# A nanobody against dynein light chain roadblock

The target is dynein light chain roadblock, a small accessory subunit of the dynein motor, here from a spider of the group Entelegynae. The site combines a helical surface with neighboring strands and loops, mixing hydrophobic side chains with polar groups.

Target sequence: MDPTVNEAEEIYQRLVRKKSVLGVMVFNENGIRTSMDNATTTEMANALVPLNDLARKTVRDLDPDNDLLFFRIRTSKNEMMIGVDEGYLYIVIQDARFIRTQHMPK

Starting nanobody: QLQLVESGGGLVQAGGSMRLSCAASRNIVVFRVGWHRQAPGKQRELVAKIFLTRTSYADSVKGRFTISRDNTKNTVYLQMNSLKVEDTAVYYCAAFDATVEQLYWGQGTQVTVSS

Predicted starting complex, target first:
């Protein structure tokens, strides 16, 4: 087994065990380790990866000494997080009903 | 079905630079994309490949060529610097979708390096 594939699988297993996870994908050298079907995985990757690229560019354009650590989108149904761990891009989808409201004025 | 169209080839003097583009007909985020080249009378060889942010290069081009991608334009680039006569070849873009095990090729673009 490729040692880098071992690291990607360890990341995948850690993420899939998180509370209220609806989906996980981790991009390794050869493809995508995913908990979802291929069509859903492809659709989400095609949408979210370019959005993350733009977010990273925005952060670096505003301050070239800064960099994006991860990108998080909270919707009415879920929260999507995109980041890099050990050089592997990952995406995690979590059910919004388990995401506690931070202190927010109303 | 994925279509790939290479562009940017032409004639260039040794020591010069050139950028090739591979435009895809749809989103290629999940594809492994590579540039291959074939000189007359030789076998086609992999020059560079990219998957997401991970890249690799043939030893003959390391330090001179850079592969990159722009997912908003569905395009992969090959920046070629310090060109040599032995870089003369037809350059092909290839994209592989491992989820359905499909390989797609472009039609190629000629690069000619003159001394």
């Amino acid at each position: 087994m490729d040692p880098t594939v071992n690291e990607a699988e360890e990341i995948y297993q850690r993420l899939v065990r998180k509370k209220s996870v609806l989906g996980v994908m981790v991009f390794n050298e050869n493809g995508i380790r995913t908990s979802m079907d291929n069509a859903t995985t492809t659709e989400m990757a095609n949408a979210l990866v370019p959005l993350n690229d733009l977010a990273r560019k925005t952060v670096r354009d505003l301050d070239p000494d800064n960099d994006l650590l991860f990108f998080r989108i909270r919707t009415s149904k879920n929260e999507m997080m995109i980041g890099v761990d050990e050089g592997y891009l990952y995406i995690v989808i979590q059910d919004a009903r388990f995401i506690r409201t931070q202190h927010m004025p109303k | 079905q994925l279509q790939l169209v290479e562009s940017g080839g032409g004639l260039v003097q040794a020591g010069g630079s050139m950028r090739l583009s591979c435009a895809a007909s749809r989103n290629i985020v999940v594809f492994r994309v590579g540039w291959h080249r074939q000189a007359p009378g030789k076998q086609r060889e992999l020059v560079a490949k990219i998957f997401l942010t991970r890249t690799s290069y043939a030893d003959s081009v390391k330090g001179r060529f850079t592969i990159s991608r722009d997912n908003t334009k569905n395009t992969v680039y090959l920046q070629m610097n310090s060109l040599k006569v032995e870089d003369t070849a037809v350059y092909y873009c290839a994209a592989f979708d491992a989820t359905v095990e499909q390989l797609y090729w472009g039609q190629g673009t000629q690069v000619t390096v003159s001394s």

All structures and effects on binding here are computed, so they are plausible estimates rather than measurements. Numbering runs sequentially along each chain and follows no antibody scheme. Each trial makes swaps in the binder, starting from the best design so far, called the template.

## The CDR1 and CDR2 surface

Trial 1, V29A+T53D, is predicted to strengthen binding greatly. The starting nanobody has no reliable placement, but this one settles onto the target. In CDR1, Ala29 rests against target Val49 and Pro50 and hydrogen-bonds through its backbone to Asn46. In CDR2, Asp53 touches target Val84 and bonds to the backbone of Glu86 and Gly87, despite the like charge of nearby Asp85. Alanine may let CDR1 sit closer to the helix, though either swap could be responsible. Both enter the template.

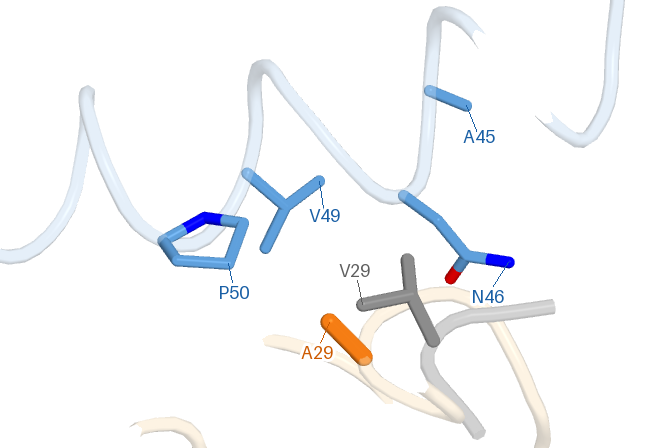
V29A beside target Asn46, Val49 and Pro50, with the old side chain gray, the new one orange and target residues blue. These views use one predicted model apiece and draw its polar contacts as dashes; the discussion ignores those that don't recur across predictions.

With N27L+I28H, in trial 2, predicted affinity is much lower. In the template's CDR1, Asn27 lies against target Asn46 and hydrogen-bonds to its backbone, while Ile28 only grazes that residue. The variant cannot be placed with confidence. Leucine has no amide to make the bond, which may be part of the cost.

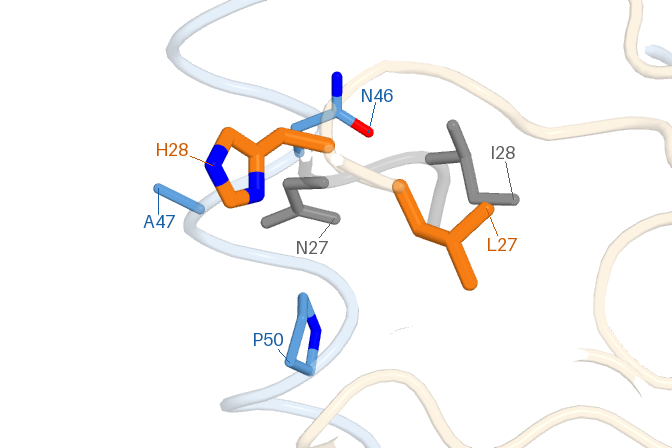
N27L+I28H laid onto the template's pose, near target Asn46, Ala47 and Pro50.

Trial 3 brings V30H+F51S, and computed binding goes down sharply. Binder Val30 normally meets target Phe27, Ala45 and Asn46, while Phe51 in CDR2 covers target Asn28, Glu29 and Gly87. No dependable pose remains. Histidine may crowd the valine's niche, and serine offers little of the ring's packing surface.

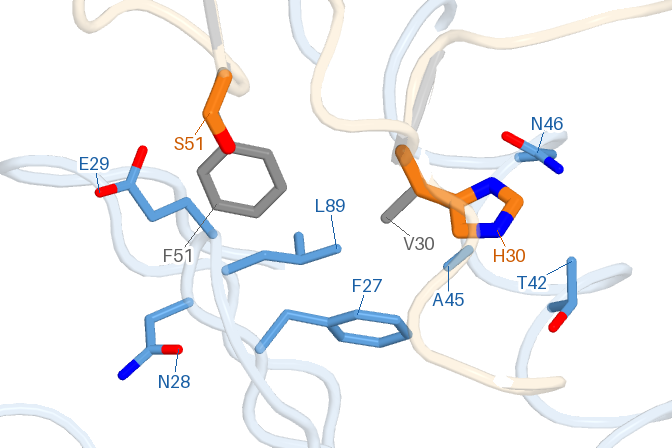
V30H+F51S overlaid on the template's pose, with target Phe27, Glu29, Ala45 and Asn46.

In trial 4, F51S+D97Q is strongly disfavored by the calculation. The binder again loses its defined position. Its Asp97, in CDR3, has no lasting contact with the target, so suspicion falls on removing the Phe51 ring from the target's loops, although an effect on CDR3 shape is possible.

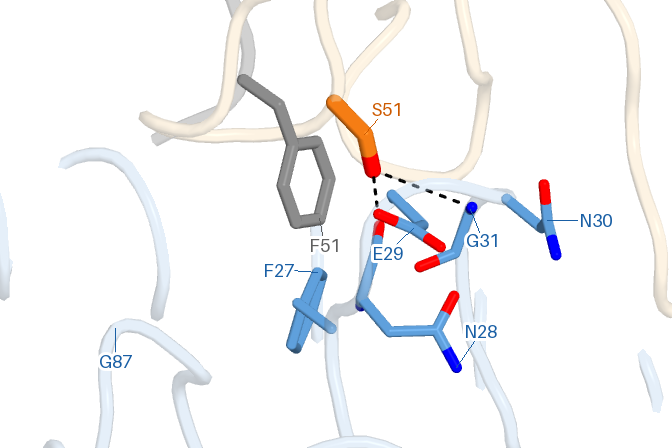
F51S beside target Phe27 through Gly31, and Gly87.

For N27F+R32M, trial 5, predicted affinity is lower. Binder Phe27 still leans on target Asn46, but without asparagine's hydrogen bond. Further along CDR1, Met32 makes no steady contact where arginine bonded to target Asn30 and the Glu29 backbone. Binder Lys49 also loses its salt bridge to Glu29, and Phe51 leaves target Gly87. Hydrophobic side chains seem poor substitutes for these hydrogen-bond donors.

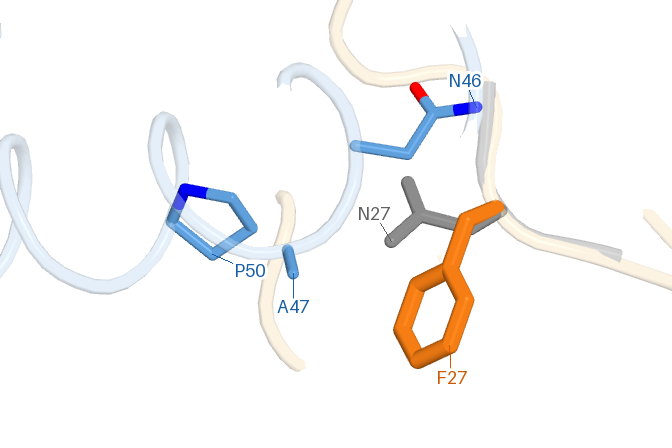
N27F next to target Asn46, Ala47 and Pro50.

## Position 29 and the loops around it

Trial 6, A29V+A98F, is predicted to weaken binding severely. The template sets Ala29 against target Val49 and Pro50, and Ala98 of CDR3 against target Gly31. With both enlarged, no convincing complex forms. An alanine touching a glycine lies close to the target backbone, so there may be too little room for a ring.

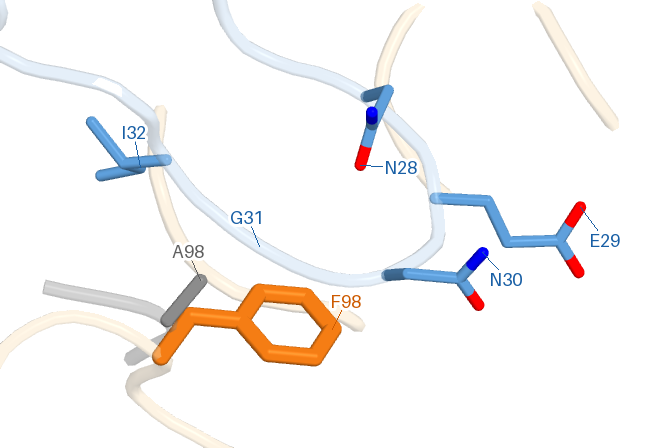
A98F beside target Asn30, Gly31 and Ile32.

Trial 7 tests A29V+A98H, and computed binding again goes far down. The same alanine contacts are at stake, and the placement becomes uncertain. A more polar ring at binder position 98 brings no rescue, but the shared valine could account for both results.

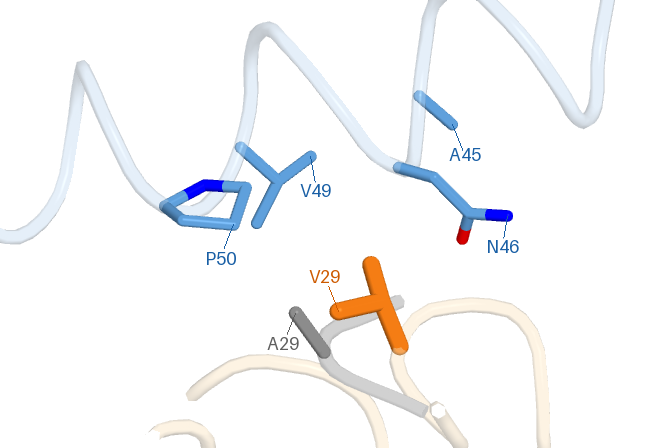
A29V facing target Ala45, Asn46, Val49 and Pro50.

The pair in trial 8, A29V+F51L, is heavily disfavored by the calculation. Binder Ala98 is intact this time, yet the pose is still unresolved. Leucine keeps position 51 hydrophobic but lacks the flat face that lay on target Asn28 and Glu29. Every design with Val29, including the start, lacks a firm placement, suggesting that a branched side chain fits poorly against the helix.

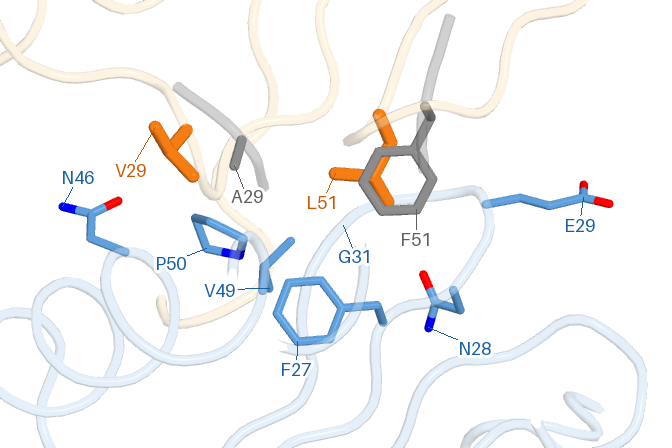
A29V+F51L with target Asn28, Glu29, Val49 and Pro50.

In trial 9, A29E+D97S makes predicted affinity much lower. No reliable arrangement emerges. Since binder Asp97 has no steady partner on the target, the simpler reading is that glutamate brings too much length and charge to the nonpolar patch at target Val49 and Pro50.

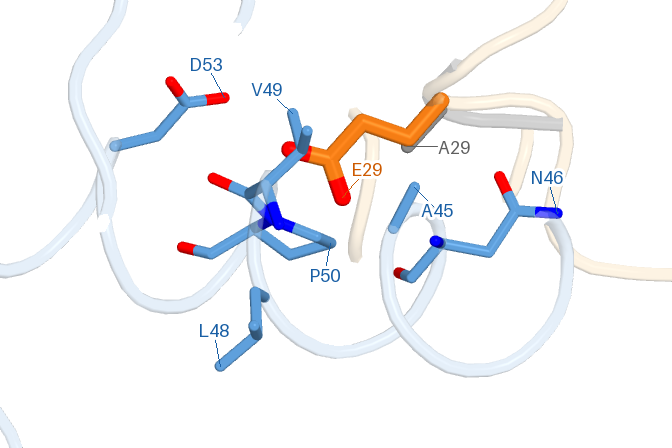
A29E laid onto the template's pose, near target Asn46, Val49, Pro50 and Asp53.

## CDR3 and the target's loops

Trial 10 combines F51L+T99D, and computed binding goes down steeply. In the template's CDR3, Thr99 hydrogen-bonds to target Thr42 and, through its own backbone, to Asn38. The variant has no settled pose. It both adds a charge there and gives up the binder's Phe51 ring, so the blame cannot be divided.

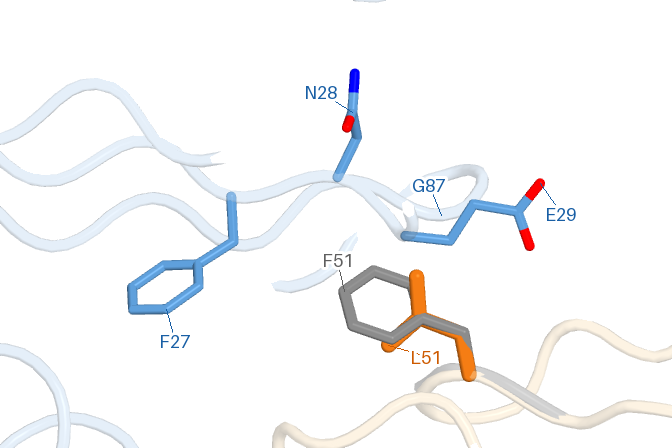
F51L superposed on the template's pose, with target Phe27, Asn28, Glu29 and Gly87.

Trial 11 combines A98V+T99V, and computed binding goes up steeply. Binder Val98 keeps alanine's contact with target Gly31 and also reaches Ile32. Binder Val99 trades threonine's hydrogen bonds for packing against target Ile32, Asn38 and Thr41. Valine is nearly threonine's shape, with a methyl replacing the hydroxyl, and the pair plausibly gains by covering Ile32 with little extra bulk. Nearby, binder Arg32 shifts from target Glu29 to the Asn30 backbone, and Phe51 gains contact with Asn30. Both swaps join the template.

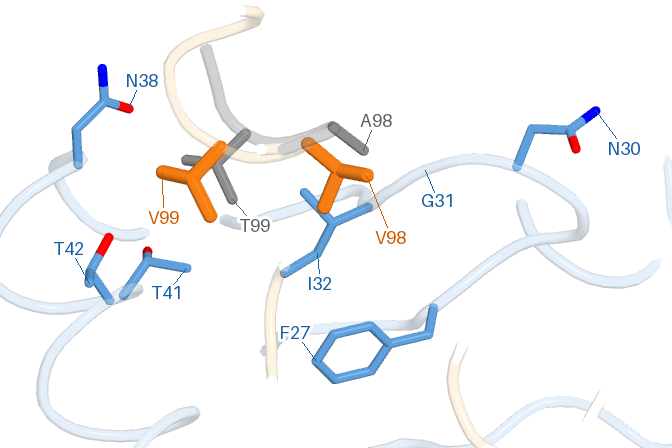
A98V+T99V among target Gly31, Ile32, Asn38, Thr41 and Thr42.

R54T+V99D, in trial 12, is predicted to weaken binding greatly. Arg54 in CDR2 hydrogen-bonds to the target backbone at Asn28 and Gly87, a reach threonine probably cannot match. Aspartate meanwhile puts a charge where binder Val99 covered target Ile32. The complex is no longer well defined.

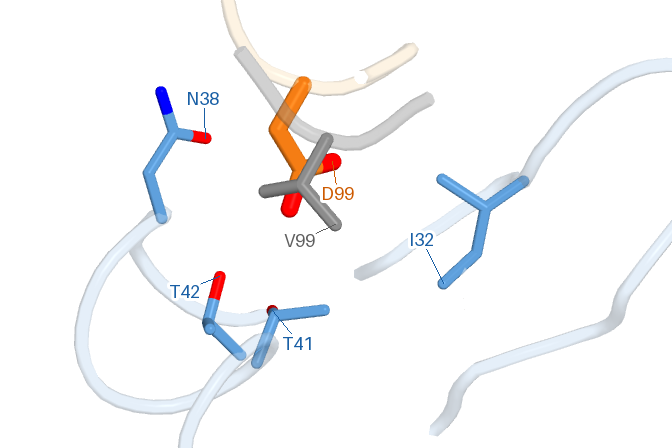
V99D laid onto the template's pose, by target Ile32, Asn38, Thr41 and Thr42.

Predicted affinity for trial 13, R32T+F51N, is far lower. Binder Arg32 and Phe51 converge on target Asn30, with the ring also spanning Phe27, Glu29 and Gly31. Shorter polar side chains presumably leave this loop uncovered, and the nanobody finds no clear docking position.

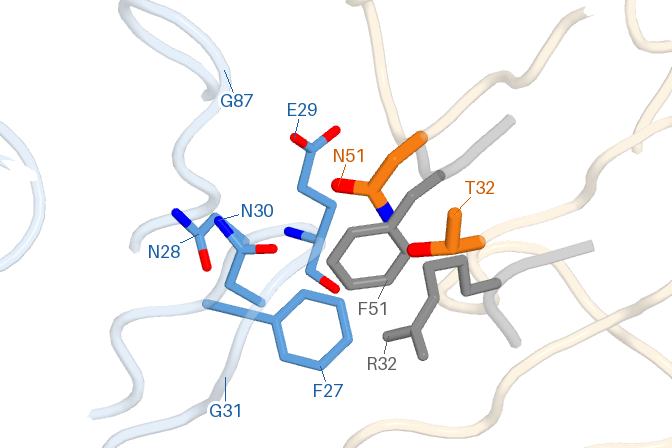
R32T+F51N around target Phe27, Glu29, Asn30 and Gly31.

Trial 14, R32K+R54K, is disfavored by the calculation. Binder Lys32 touches target Glu29 instead of bonding to the Asn30 backbone, and Lys54 holds nothing steadily. The binder's Phe51 slips off target Asn30 and Gly31, and its Leu52 off Phe27, although Lys49 regains the salt bridge to target Glu29. Because charge is conserved, the result suggests that arginine's reach and hydrogen-bonding geometry matter at one or both positions.

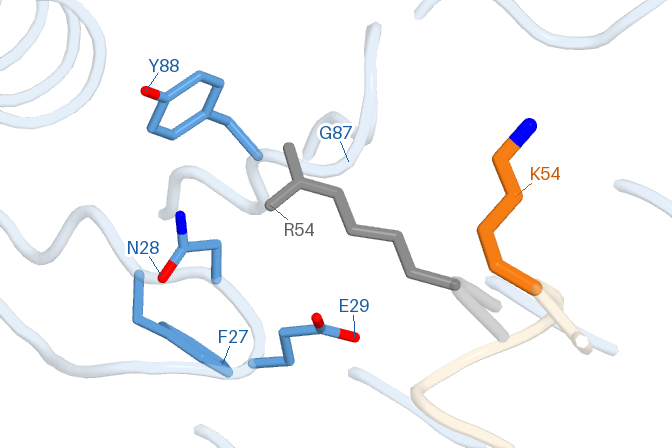
R54K near target Asn28, Gly87 and Tyr88.

## The helical face and adjoining strands

With V99Q+V100H, in trial 15, predicted affinity is about unchanged. Binder Gln99 keeps valine's packing on target Ile32 and Thr41 and adds hydrogen bonds to Thr42 and the Asn38 backbone. Its CDR3 neighbor His100 only brushes target Thr42, whereas Val100 rested on Asn38. Binder Arg32 moves back toward target Glu29. Gains and losses may cancel, and position 99 evidently tolerates a neutral polar side chain. The template stays as it is.

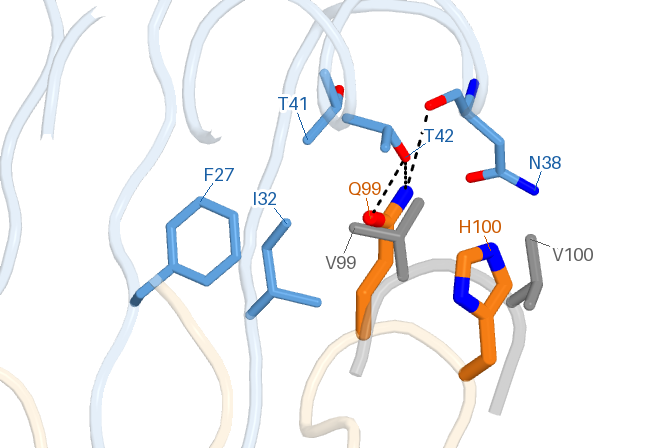
V99Q+V100H with target Ile32, Asn38, Thr41 and Thr42.

In trial 16, N27F+V99Y sends computed binding far down. The swaps remove the binder's Asn27 bond to target Asn46 and put a large ring where valine fitted among Ile32, Asn38 and Thr41. No trustworthy pose results. N27F still allowed one in trial 5, on the earlier template, so tyrosine is the likelier cause.

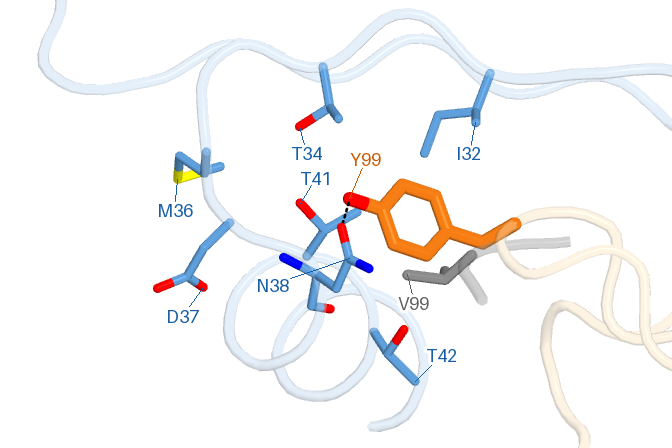
V99Y amid target Ile32, Met36, Asn38 and Thr41.

Trial 17, V30N+V100M, is strongly disfavored by the calculation. The binder stays docked, with Asn30 skimming target Ala45 and Asn46 much as valine does in this template, and also grazing Phe27. Binder Met100 retains the contact with target Asn38. The shifts around target Glu29 match those in trial 15, so the contacts do not explain a loss this large.

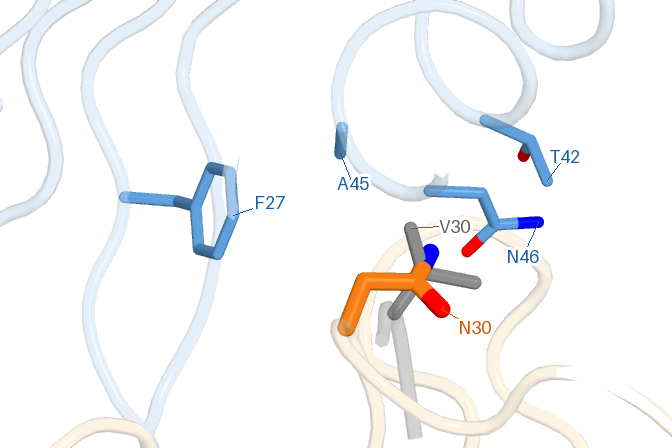
V30N beside target Phe27, Thr42, Ala45 and Asn46.

For L52Y+V99S, trial 18, predicted affinity is much lower. Leu52 in CDR2 sits on the hydrophobic strand residues Phe27 and Leu89 of the target. Tyrosine may be too large there, while serine would cover less of target Ile32 than valine does. The variant's position is too uncertain to distinguish these explanations.

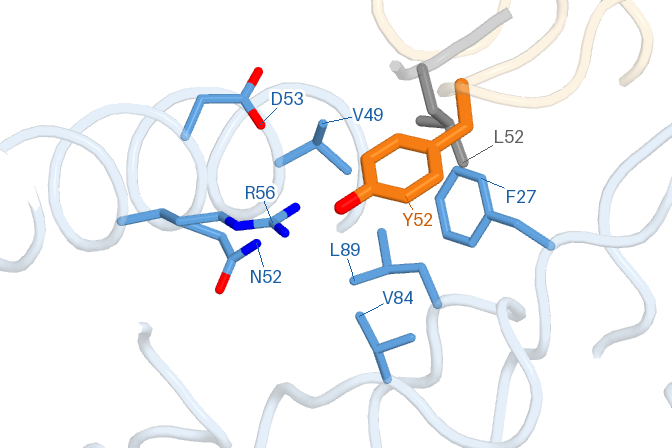
L52Y near target Phe27, Val49, Val84 and Leu89.

## The interface as a whole

The best design is the template from trial 11, carrying V29A+T53D+A98V+T99V. Its predicted affinity is far higher than that of the start, and its interface is modelled with moderate confidence.

Final sequence: QLQLVESGGGLVQAGGSMRLSCAASRNIAVFRVGWHRQAPGKQRELVAKIFLDRTSYADSVKGRFTISRDNTKNTVYLQMNSLKVEDTAVYYCAAFDVVVEQLYWGQGTQVTVSS

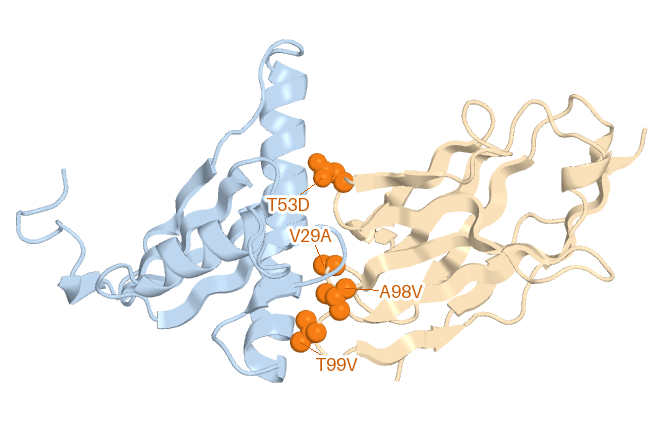
The final complex, with the target pale blue, the binder pale orange and the side chains of V29A+T53D+A98V+T99V as orange spheres.

In this complex, binder Asp53 forms a salt bridge with target Arg56, and binder Lys49 hydrogen-bonds to target Asn30. The framework contributes too, with Arg69 forming a salt bridge and Asn71 a hydrogen bond to the target's own Asp53.

Because the swaps come in pairs, preferences at single positions remain inferences. Along the target's helix, the predictions favor a small alanine at binder position 29 against Val49 and Pro50, with asparagine at 27 to bond to the Asn46 backbone. Over the strands and loops, they favor phenylalanine at binder position 51 and leucine at 52, flanked by arginines at 32 and 54 that reach the target backbone. In CDR3 they favor compact valines at 98 and 99 over target Ile32, with glutamine a tolerated alternative at 99.

The calculation argues against enlarging binder position 29, putting rings at 52, 98 or 99, or placing aspartate or serine at 99. It also disfavors designs that make Val30 polar, remove the Phe51 ring or replace the arginines, even with lysine. Overall, the predictions favor closely fitting, mostly nonpolar side chains on the target's hydrophobic patches, bordered by hydrogen bonds to its exposed backbone.